Substitutions in a minibinder against a DUF6915 domain-containing protein

The target was a DUF6915 domain-containing protein from Bacteroidota, possibly a single domain of it: MNAYKHAELSAKRRGGLIEDYLPIHKFIDSTKELCSDNRHRILHNLWGIRRVINPIFGETIVNSSGRTINIKDLCEQDHILPDYGNKFIPTLHDFSQELASNLNTDLLDDFILTYENDDEVKELLLSPLAITGNKKSLFFTHNSWFINEIIPKIFPRKARITDFEISPSYFFESMNFTLWMDNGNSIPQSARKIQNMIVG

The starting design was a 74-residue minibinder: RTEKEKYRKKFKSAVILFKYLDLSEKSKEEQEALLENPNATIEDYQKELAKVREELKNDPEQLARFDVIVKVLF

Here is the predicted structure of the unmutated complex.
Amino acid sequence: MNAYKHAELSAKRRGGLIEDYLPIHKFIDSTKELCSDNRHRILHNLWGIRRVINPIFGETIVNSSGRTINIKDLCEQDHILPDYGNKFIPTLHDFSQELASNLNTDLLDDFILTYENDDEVKELLLSPLAITGNKKSLFFTHNSWFINEIIPKIFPRKARITDFEISPSYFFESMNFTLWMDNGNSIPQSARKIQNMIVG
Amino acid sequence: RTEKEKYRKKFKSAVILFKYLDLSEKSKEEQEALLENPNATIEDYQKELAKVREELKNDPEQLARFDVIVKVLF
């Protein structure tokens, strides 16, 4: 489902106009410019909503009809769930498990140990490690796209990080490109745990 | 001095993540005080890390998160 179709769904469910919702749906899918297959969905999880989308767009929007719309609900119900056949919402941990086992994290060590410019920026950059327990997940934030495009949108008044040149393609190319594409025959680990609990 | 300053930076990064994960609520004020203490030693930081680890001993999920953070940062 493309961003326009997601915005149509939002307008149908919540009223207002497609244009009320389209900027958020386009933003969630903006990583398609970096990777054209399902691997682009790095923001399709709670971390993406809470740490990226909410800081940029707020927690709510008011649509053209005056109705207050919760952005987390909009993202989960009208975008992420439909993208996965209404079966699951993956976690950032699920994405980290799809990174190649031999992905070289030594490239990050100098930056991690020496960056100290801002505590809130450092918290955001290190948050994938905290969430996933996997050092490889630091590539989700330690790349030129996130640092040059996302951080300035979240922290427009803070000093820019310069001279960071690791391409996001470095982690995208290490990810299994078939992840969760099989119409529900392939599901993330978090969804398997939930299914097992429901059946038992 | 430089070695002490490097260790303080690592400890500060850990404290940032402990706050993010809500790992060390009982020790939060002590950690902040250590970061503001110009006389704090590497041993002082190490003792605080050990204290946080002990507080987590009965919570294996958070203990595993703590251990990964320390391994990556130190």

All structures and binding effects described here were predicted from computer-generated interfaces, and none was measured.

The first variant made V68->F in helix 4 of the starting design, the initial baseline, where valine rested against the target's loop residue G133. Given this substitution, the binder was expected to bind worse. Phenylalanine kept G133 and reached the target's L129, while the binder's Y20 lost the target's I131. The larger ring may have shifted how the binder sat.

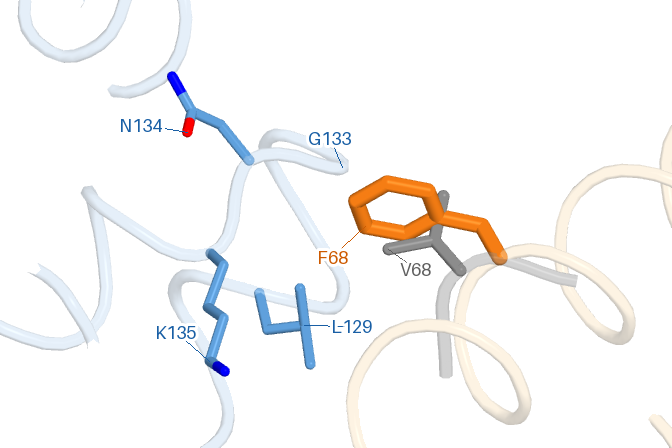
V68->F near the target's L129, G133 and K135, with the old side chain gray, the new one orange and target residues blue. The close-ups each come from a single predicted structure, whose polar contacts are dashed; only those that persist from model to model count as bonds in the text.

K9->Y + Y20->R changed helix 1. K9 had touched the target's E116, and Y20 had hydrogen-bonded to the target's R51 while lying against E123, S127, A130 and I131. The model suggested that the pair hindered recognition. Y9 added the target's L113 and T114. R20 formed a salt bridge with E123 but gave up the ring's broad packing and brought a positive charge close to R51. That trade was a plausible cause, though the two substitutions were not separated.

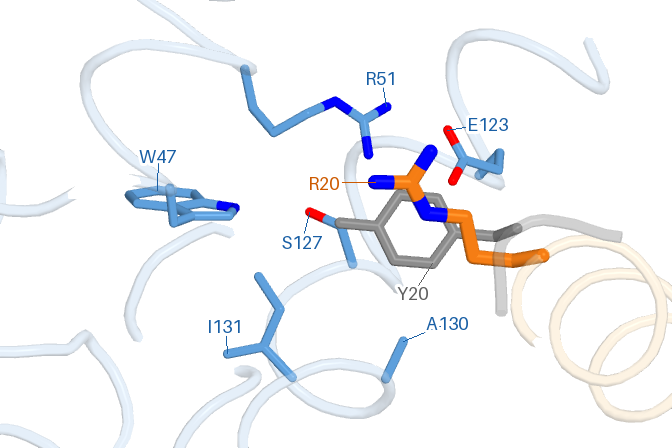
Y20->R beside the target's R51, E123, S127, A130 and I131.

L21->P replaced a helix 1 leucine that leaned on the target's A130. Predicted binding afterward: sharply reduced. The model could no longer place the binder reliably. Proline lacks the amide hydrogen needed for helical hydrogen bonding, so it may have distorted this part of helix 1.

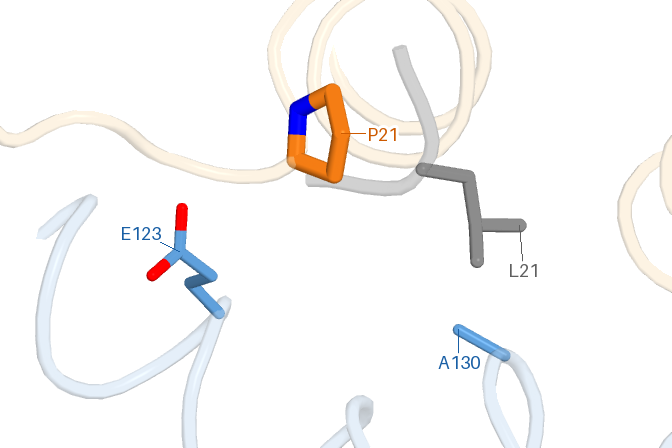
L21->P laid onto the baseline's pose, near the target's E123 and A130.

R65->F altered a helix 4 arginine that only grazed the target's A130. Due to this substitution, the modelled interaction was badly undermined, and no dependable binding arrangement emerged. The arginine's faint contact did not explain so large a loss, although a rigid ring may have fitted poorly where a flexible side chain had been.

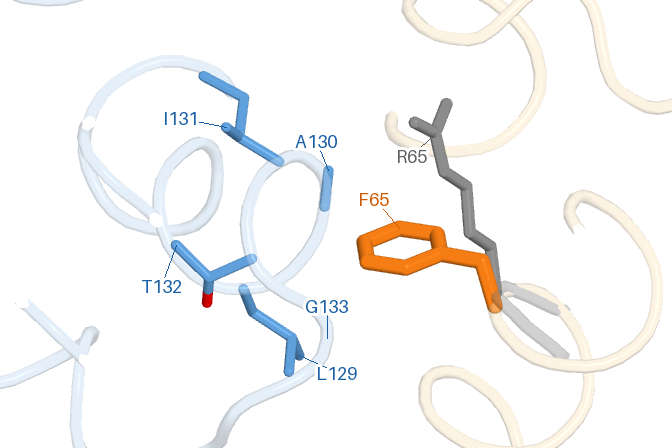
R65->F laid onto the baseline's pose, beside target residues L129 through G133.

K9->F + L17->F put two aromatic rings on helix 1, where K9 had met the target's E116 and L17 the target's L126. The pair was flagged as probably binding far more loosely than the baseline. The complex was too uncertain to read contacts from. Crowding near L126 and the loss of a positive charge near E116 were both possible causes.

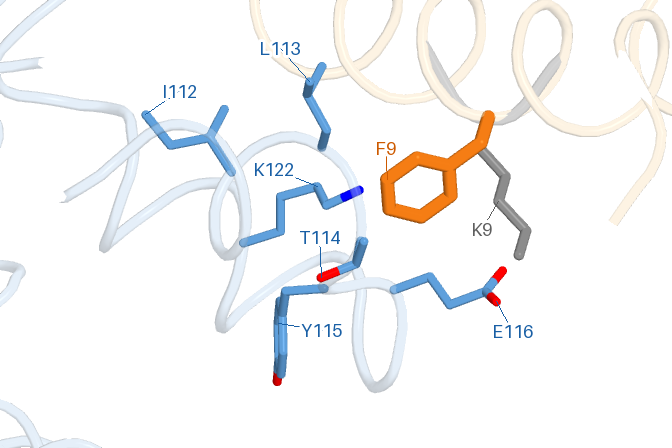
K9->F laid onto the baseline's pose, near the target's L113, T114 and E116.

Y20->E exchanged the helix 1 tyrosine, which spanned the target's R51, E123, S127, A130 and I131, for an acidic residue. With glutamate there, the binder was predicted to bind much worse, and its position on the target became unclear. Glutamate might in principle have paired with R51, but it probably faced repulsion from E123 and could not cover the surface as a ring did.

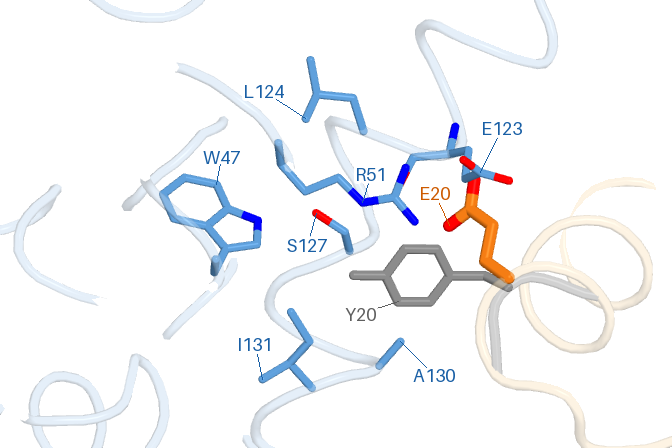
Y20->E laid onto the baseline's pose, among the target's R51, E123, S127, A130 and I131.

R65->V placed a short, branched side chain in helix 4, where arginine had brushed the target's A130. The model indicated that this impaired recognition. Valine made no lasting contact with the target, and the binder's Y20 lost the target's I131. Arginine's reach or its greater preference for helices may have mattered, but the contacts left the reason open.

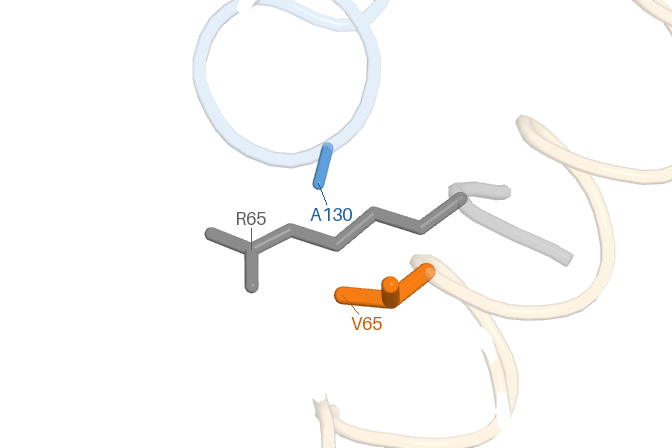
R65->V near the target's A130.

L17->H introduced a polar ring where the helix 1 leucine had sat against the target's L126. Computed binding after the change: greatly reduced. No trustworthy pose remained. Histidine was probably a poor replacement in a leucine-to-leucine contact, since burying its nitrogens without hydrogen-bond partners is costly.

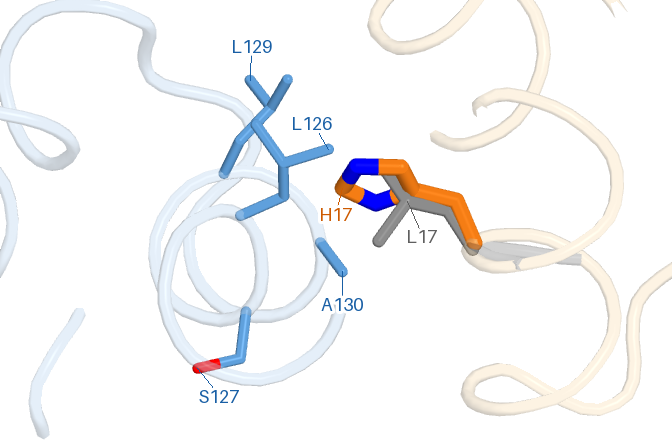
L17->H laid onto the baseline's pose, facing the target's L126, S127, L129 and A130.

L17->K gave the same position, opposite the target's L126, a flexible, charged side chain. With lysine there, the predicted interaction was severely weakened, and the model again could not settle on a complex. Together with the histidine result, this suggested that the site needed a nonpolar partner.

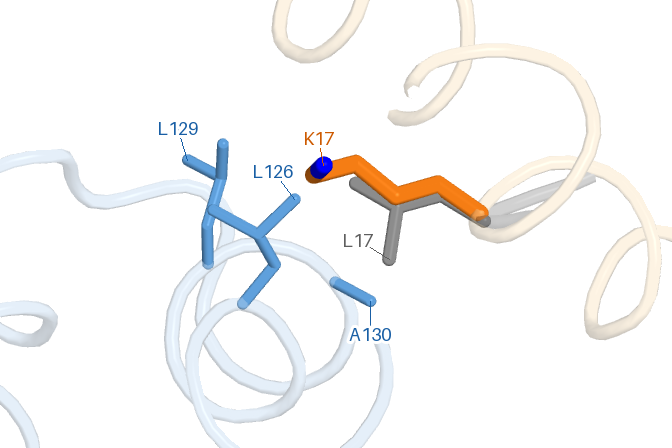
L17->K laid onto the baseline's pose, facing the target's L126, L129 and A130.

S13->M + L73->N involved two helices. S13 in helix 1 had hydrogen-bonded to the target's K122, and L73 in helix 4 had lightly touched the target's I112 and L113. The prediction marked this variant as much looser than the baseline, with no reliable placement. Methionine removed a hydrogen-bonding group and asparagine removed a hydrophobic side chain, so either could have been responsible. The starting design remained the baseline.

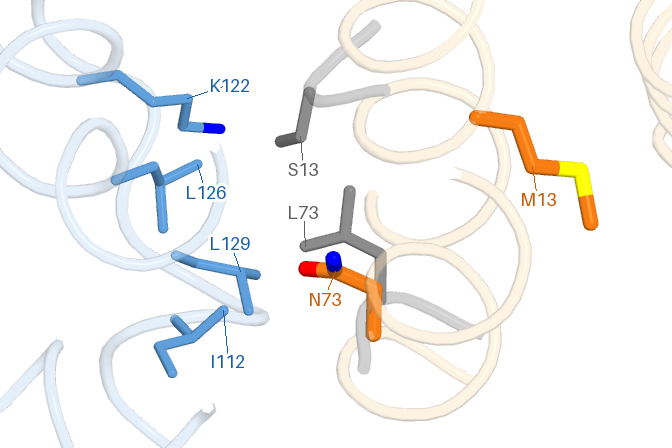
S13->M + L73->N laid onto the baseline's pose, near the target's I112, K122, L126 and L129.

V72->A trimmed a helix 4 valine that contacted the target's L129 and K135. Given alanine, the binder was expected to bind better. A72 kept both contacts and added a backbone hydrogen bond to K135, while the binder's K9 gained the target's L113. The smaller side chain may have let helix 4 approach more closely. The binder's Y20 lost the target's I131 here too, so that loss alone was unlikely to explain the earlier setbacks. This variant became the baseline.

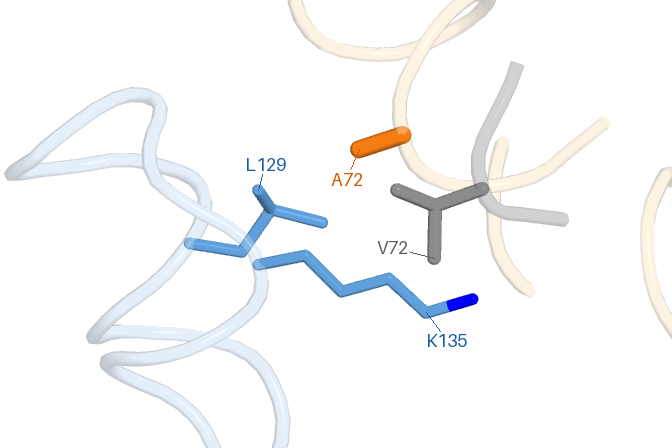
V72->A beside the target's L129 and K135.

L73->V shortened the neighboring leucine, which in the new baseline rested on the target's L129. The model suggested that recognition was essentially unaffected. Valine scarcely reached L129, while the binder's L17 picked up the target's A130, so small changes may have offset each other. The baseline kept L73.

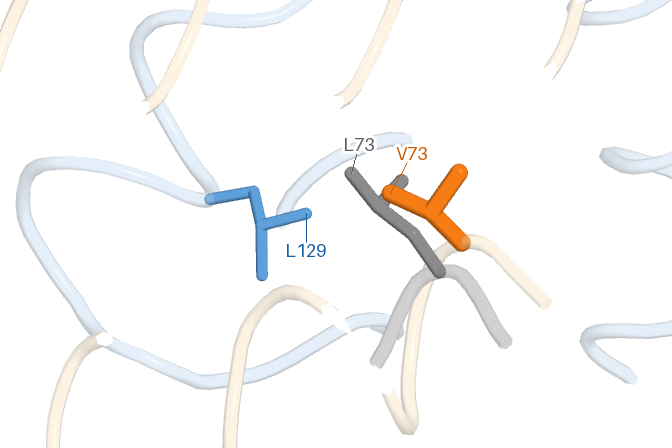
L73->V beside the target's L129.

S13->Y enlarged the helix 1 serine, which now made only glancing contact with the target's I112, K122 and L126. Predicted binding with tyrosine: much reduced. Y13 pressed against all three and hydrogen-bonded to the I112 backbone, but the binder's R8 lost a salt bridge to the target's E116, and the binder's K9 lost contact with it too. The bulky ring may have made its own contacts at the cost of displacing the helix.

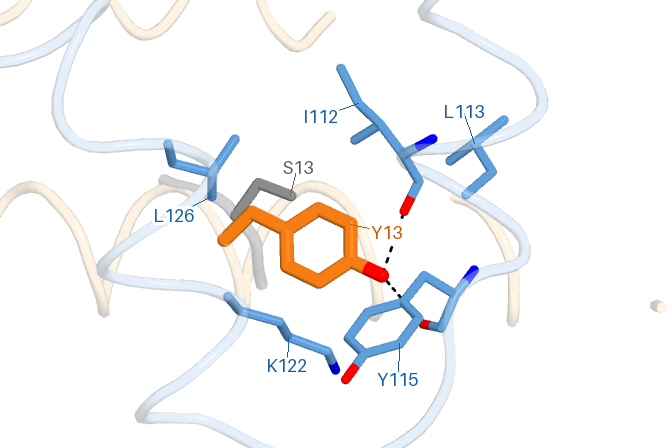
S13->Y among the target's I112, K122 and L126.

K12->I + A72->V replaced the helix 1 lysine that formed a salt bridge with the target's D119, and restored valine where alanine had met the target's L129 and K135. Owing to the pair, the modelled interaction was heavily undermined, leaving no clear pose. Valine reversed an earlier gain but had allowed a defined complex in the starting design. Losing the salt bridge therefore probably contributed, although K12->I was never tried alone.

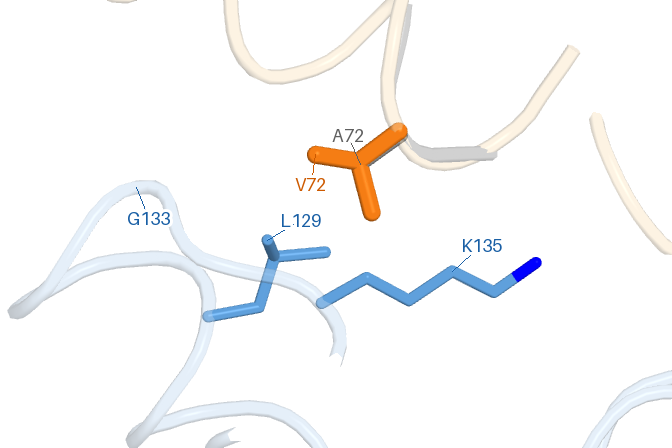
A72->V laid onto the baseline's pose, near the target's L129, G133 and K135.

S13->N put an amide where serine had skimmed the target's I112, K122 and L126. It was flagged as probably binding more tightly than the baseline. N13 hydrogen-bonded to the I112 backbone and to K122, and lay against L126. The binder's L17 gained the target's A130, and its Y20 gained packing with the target's R51 and I131, though the salt bridge from its R8 to the target's E116 disappeared. Asparagine seemed to offer more polar reach than serine without the bulk of tyrosine or methionine. It was carried forward with A72.

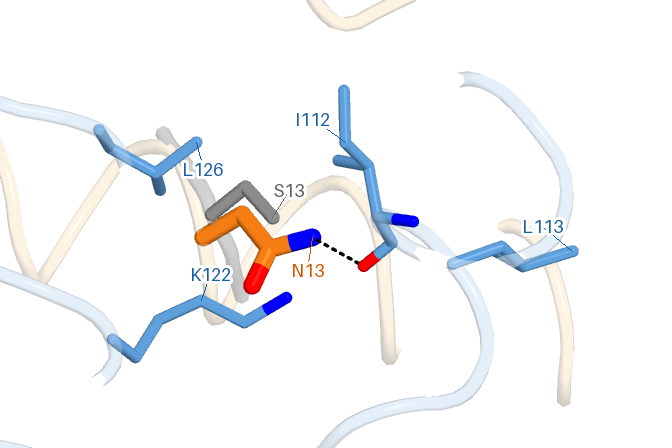
S13->N among the target's I112, L113, K122 and L126.

Y20->F + V68->S removed the helix 1 hydroxyl that bonded to the target's R51 and placed a small polar residue in helix 4, where valine had touched the target's G133. Given both, the binder was predicted to bind better. F20 kept all the ring's packing partners, and S68 stayed against G133. The binder's R65 now hydrogen-bonded to the backbone of the target's A130 and I131 and contacted T132, while the binder's N13 lost its hydrogen bond to the target's K122. The tyrosine hydroxyl appeared dispensable, and serine may have let helix 4 settle nearer the loop, but neither substitution could be credited alone. Both entered the baseline.

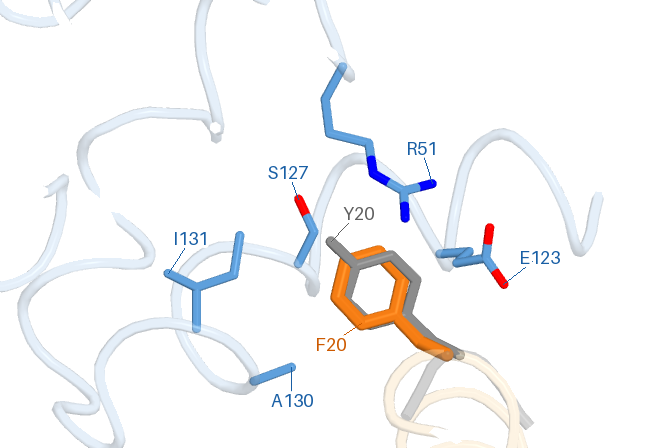
Y20->F against the target's R51, E123, S127, A130 and I131.

F20->L + L21->N changed adjacent helix 1 residues. F20 had covered the target's R51, E123, S127, A130 and I131, and L21 had touched A130. Modelled binding after the pair: reduced. L20 reached only A130, while N21 kept its contact with that residue and added a hydrogen bond to its backbone. The binder's R65 lost the target's T132 and G133. The new bond probably could not make up for the lost packing, and the baseline stood.

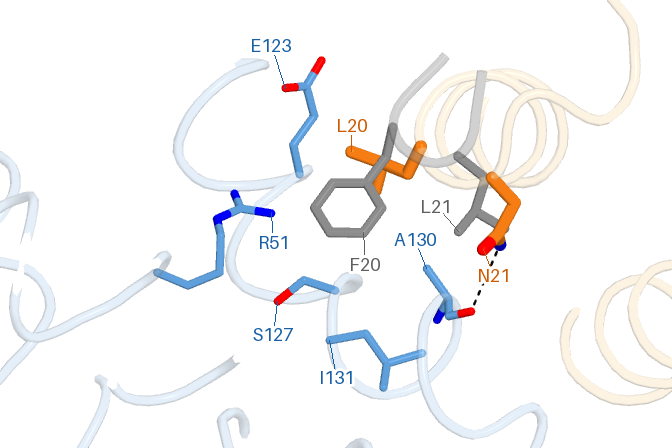
F20->L + L21->N near the target's R51, E123, S127, A130 and I131.

F20->R, this time without a second substitution, put arginine in place of the ring lying across the target's R51, E123 and their neighbors. The model suggested that it strongly hindered recognition. R20 formed a salt bridge with E123 but sat close to the like-charged R51 and lost the rest of the ring's contacts. The binder's R65 also lost its hydrogen bond to the target's I131 and its contacts with T132 and G133. With opposite charges close together, this patch seemed to suit a neutral ring better than a side chain of either charge.

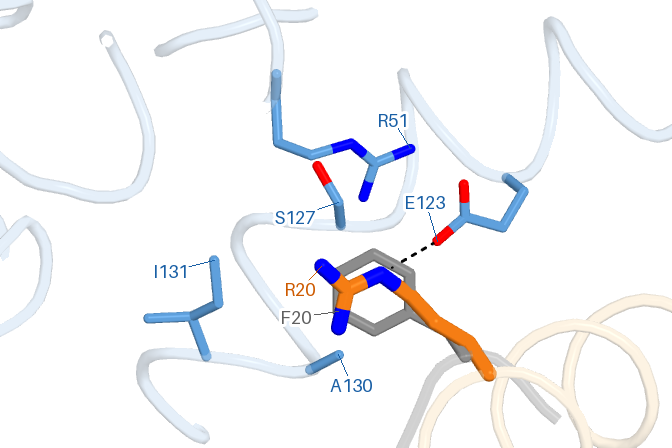
F20->R against the target's R51, E123, S127, A130 and I131.

The best design carried S13->N + Y20->F + V68->S + V72->A. Its interface was modelled with confidence, and it was predicted to bind far better than the starting design. Its sequence was: RTEKEKYRKKFKNAVILFKFLDLSEKSKEEQEALLENPNATIEDYQKELAKVREELKNDPEQLARFDSIVKALF

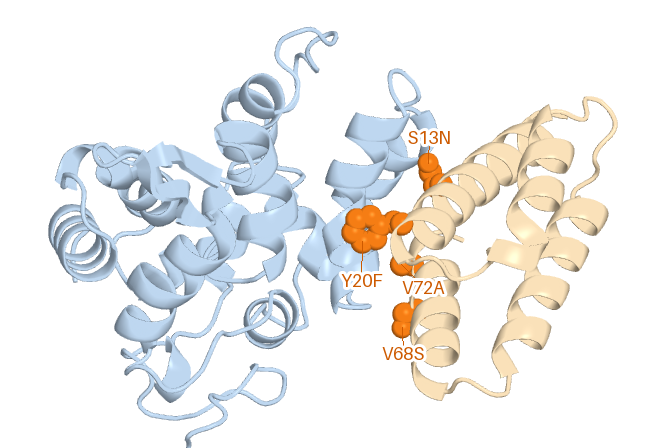
The final complex, with the target pale blue, the binder pale orange and the side chains that differ from the start as orange spheres.

The predictions favored a binder whose helix 1 carried most of the interface. Position 20 did best with a neutral aromatic ring across the target's R51, E123, S127, A130 and I131. Position 17 favored leucine against the target's L126, L129 and A130, with the binder's I16 and L21 packing nearby. Position 13 favored asparagine, a modest polar side chain able to reach the backbone of the target's I112. The binder's K9 and K12 formed salt bridges with the target's E116 and D119, though neither lysine was changed in isolation.

On helix 4, the predictions favored small residues facing the target's L129, G133 and K135: alanine at 72 and, less certainly, serine at 68. They also favored keeping arginine at 65, where it could reach the backbone of the target's A130 and I131. They disfavored aromatic rings at binder positions 13, 65 and 68, polar or charged residues at 17, either charge at 20, and proline at 21. An added hydrogen bond or salt bridge did not by itself signal better predicted binding, as several variants gained one while giving up contacts elsewhere and fared worse.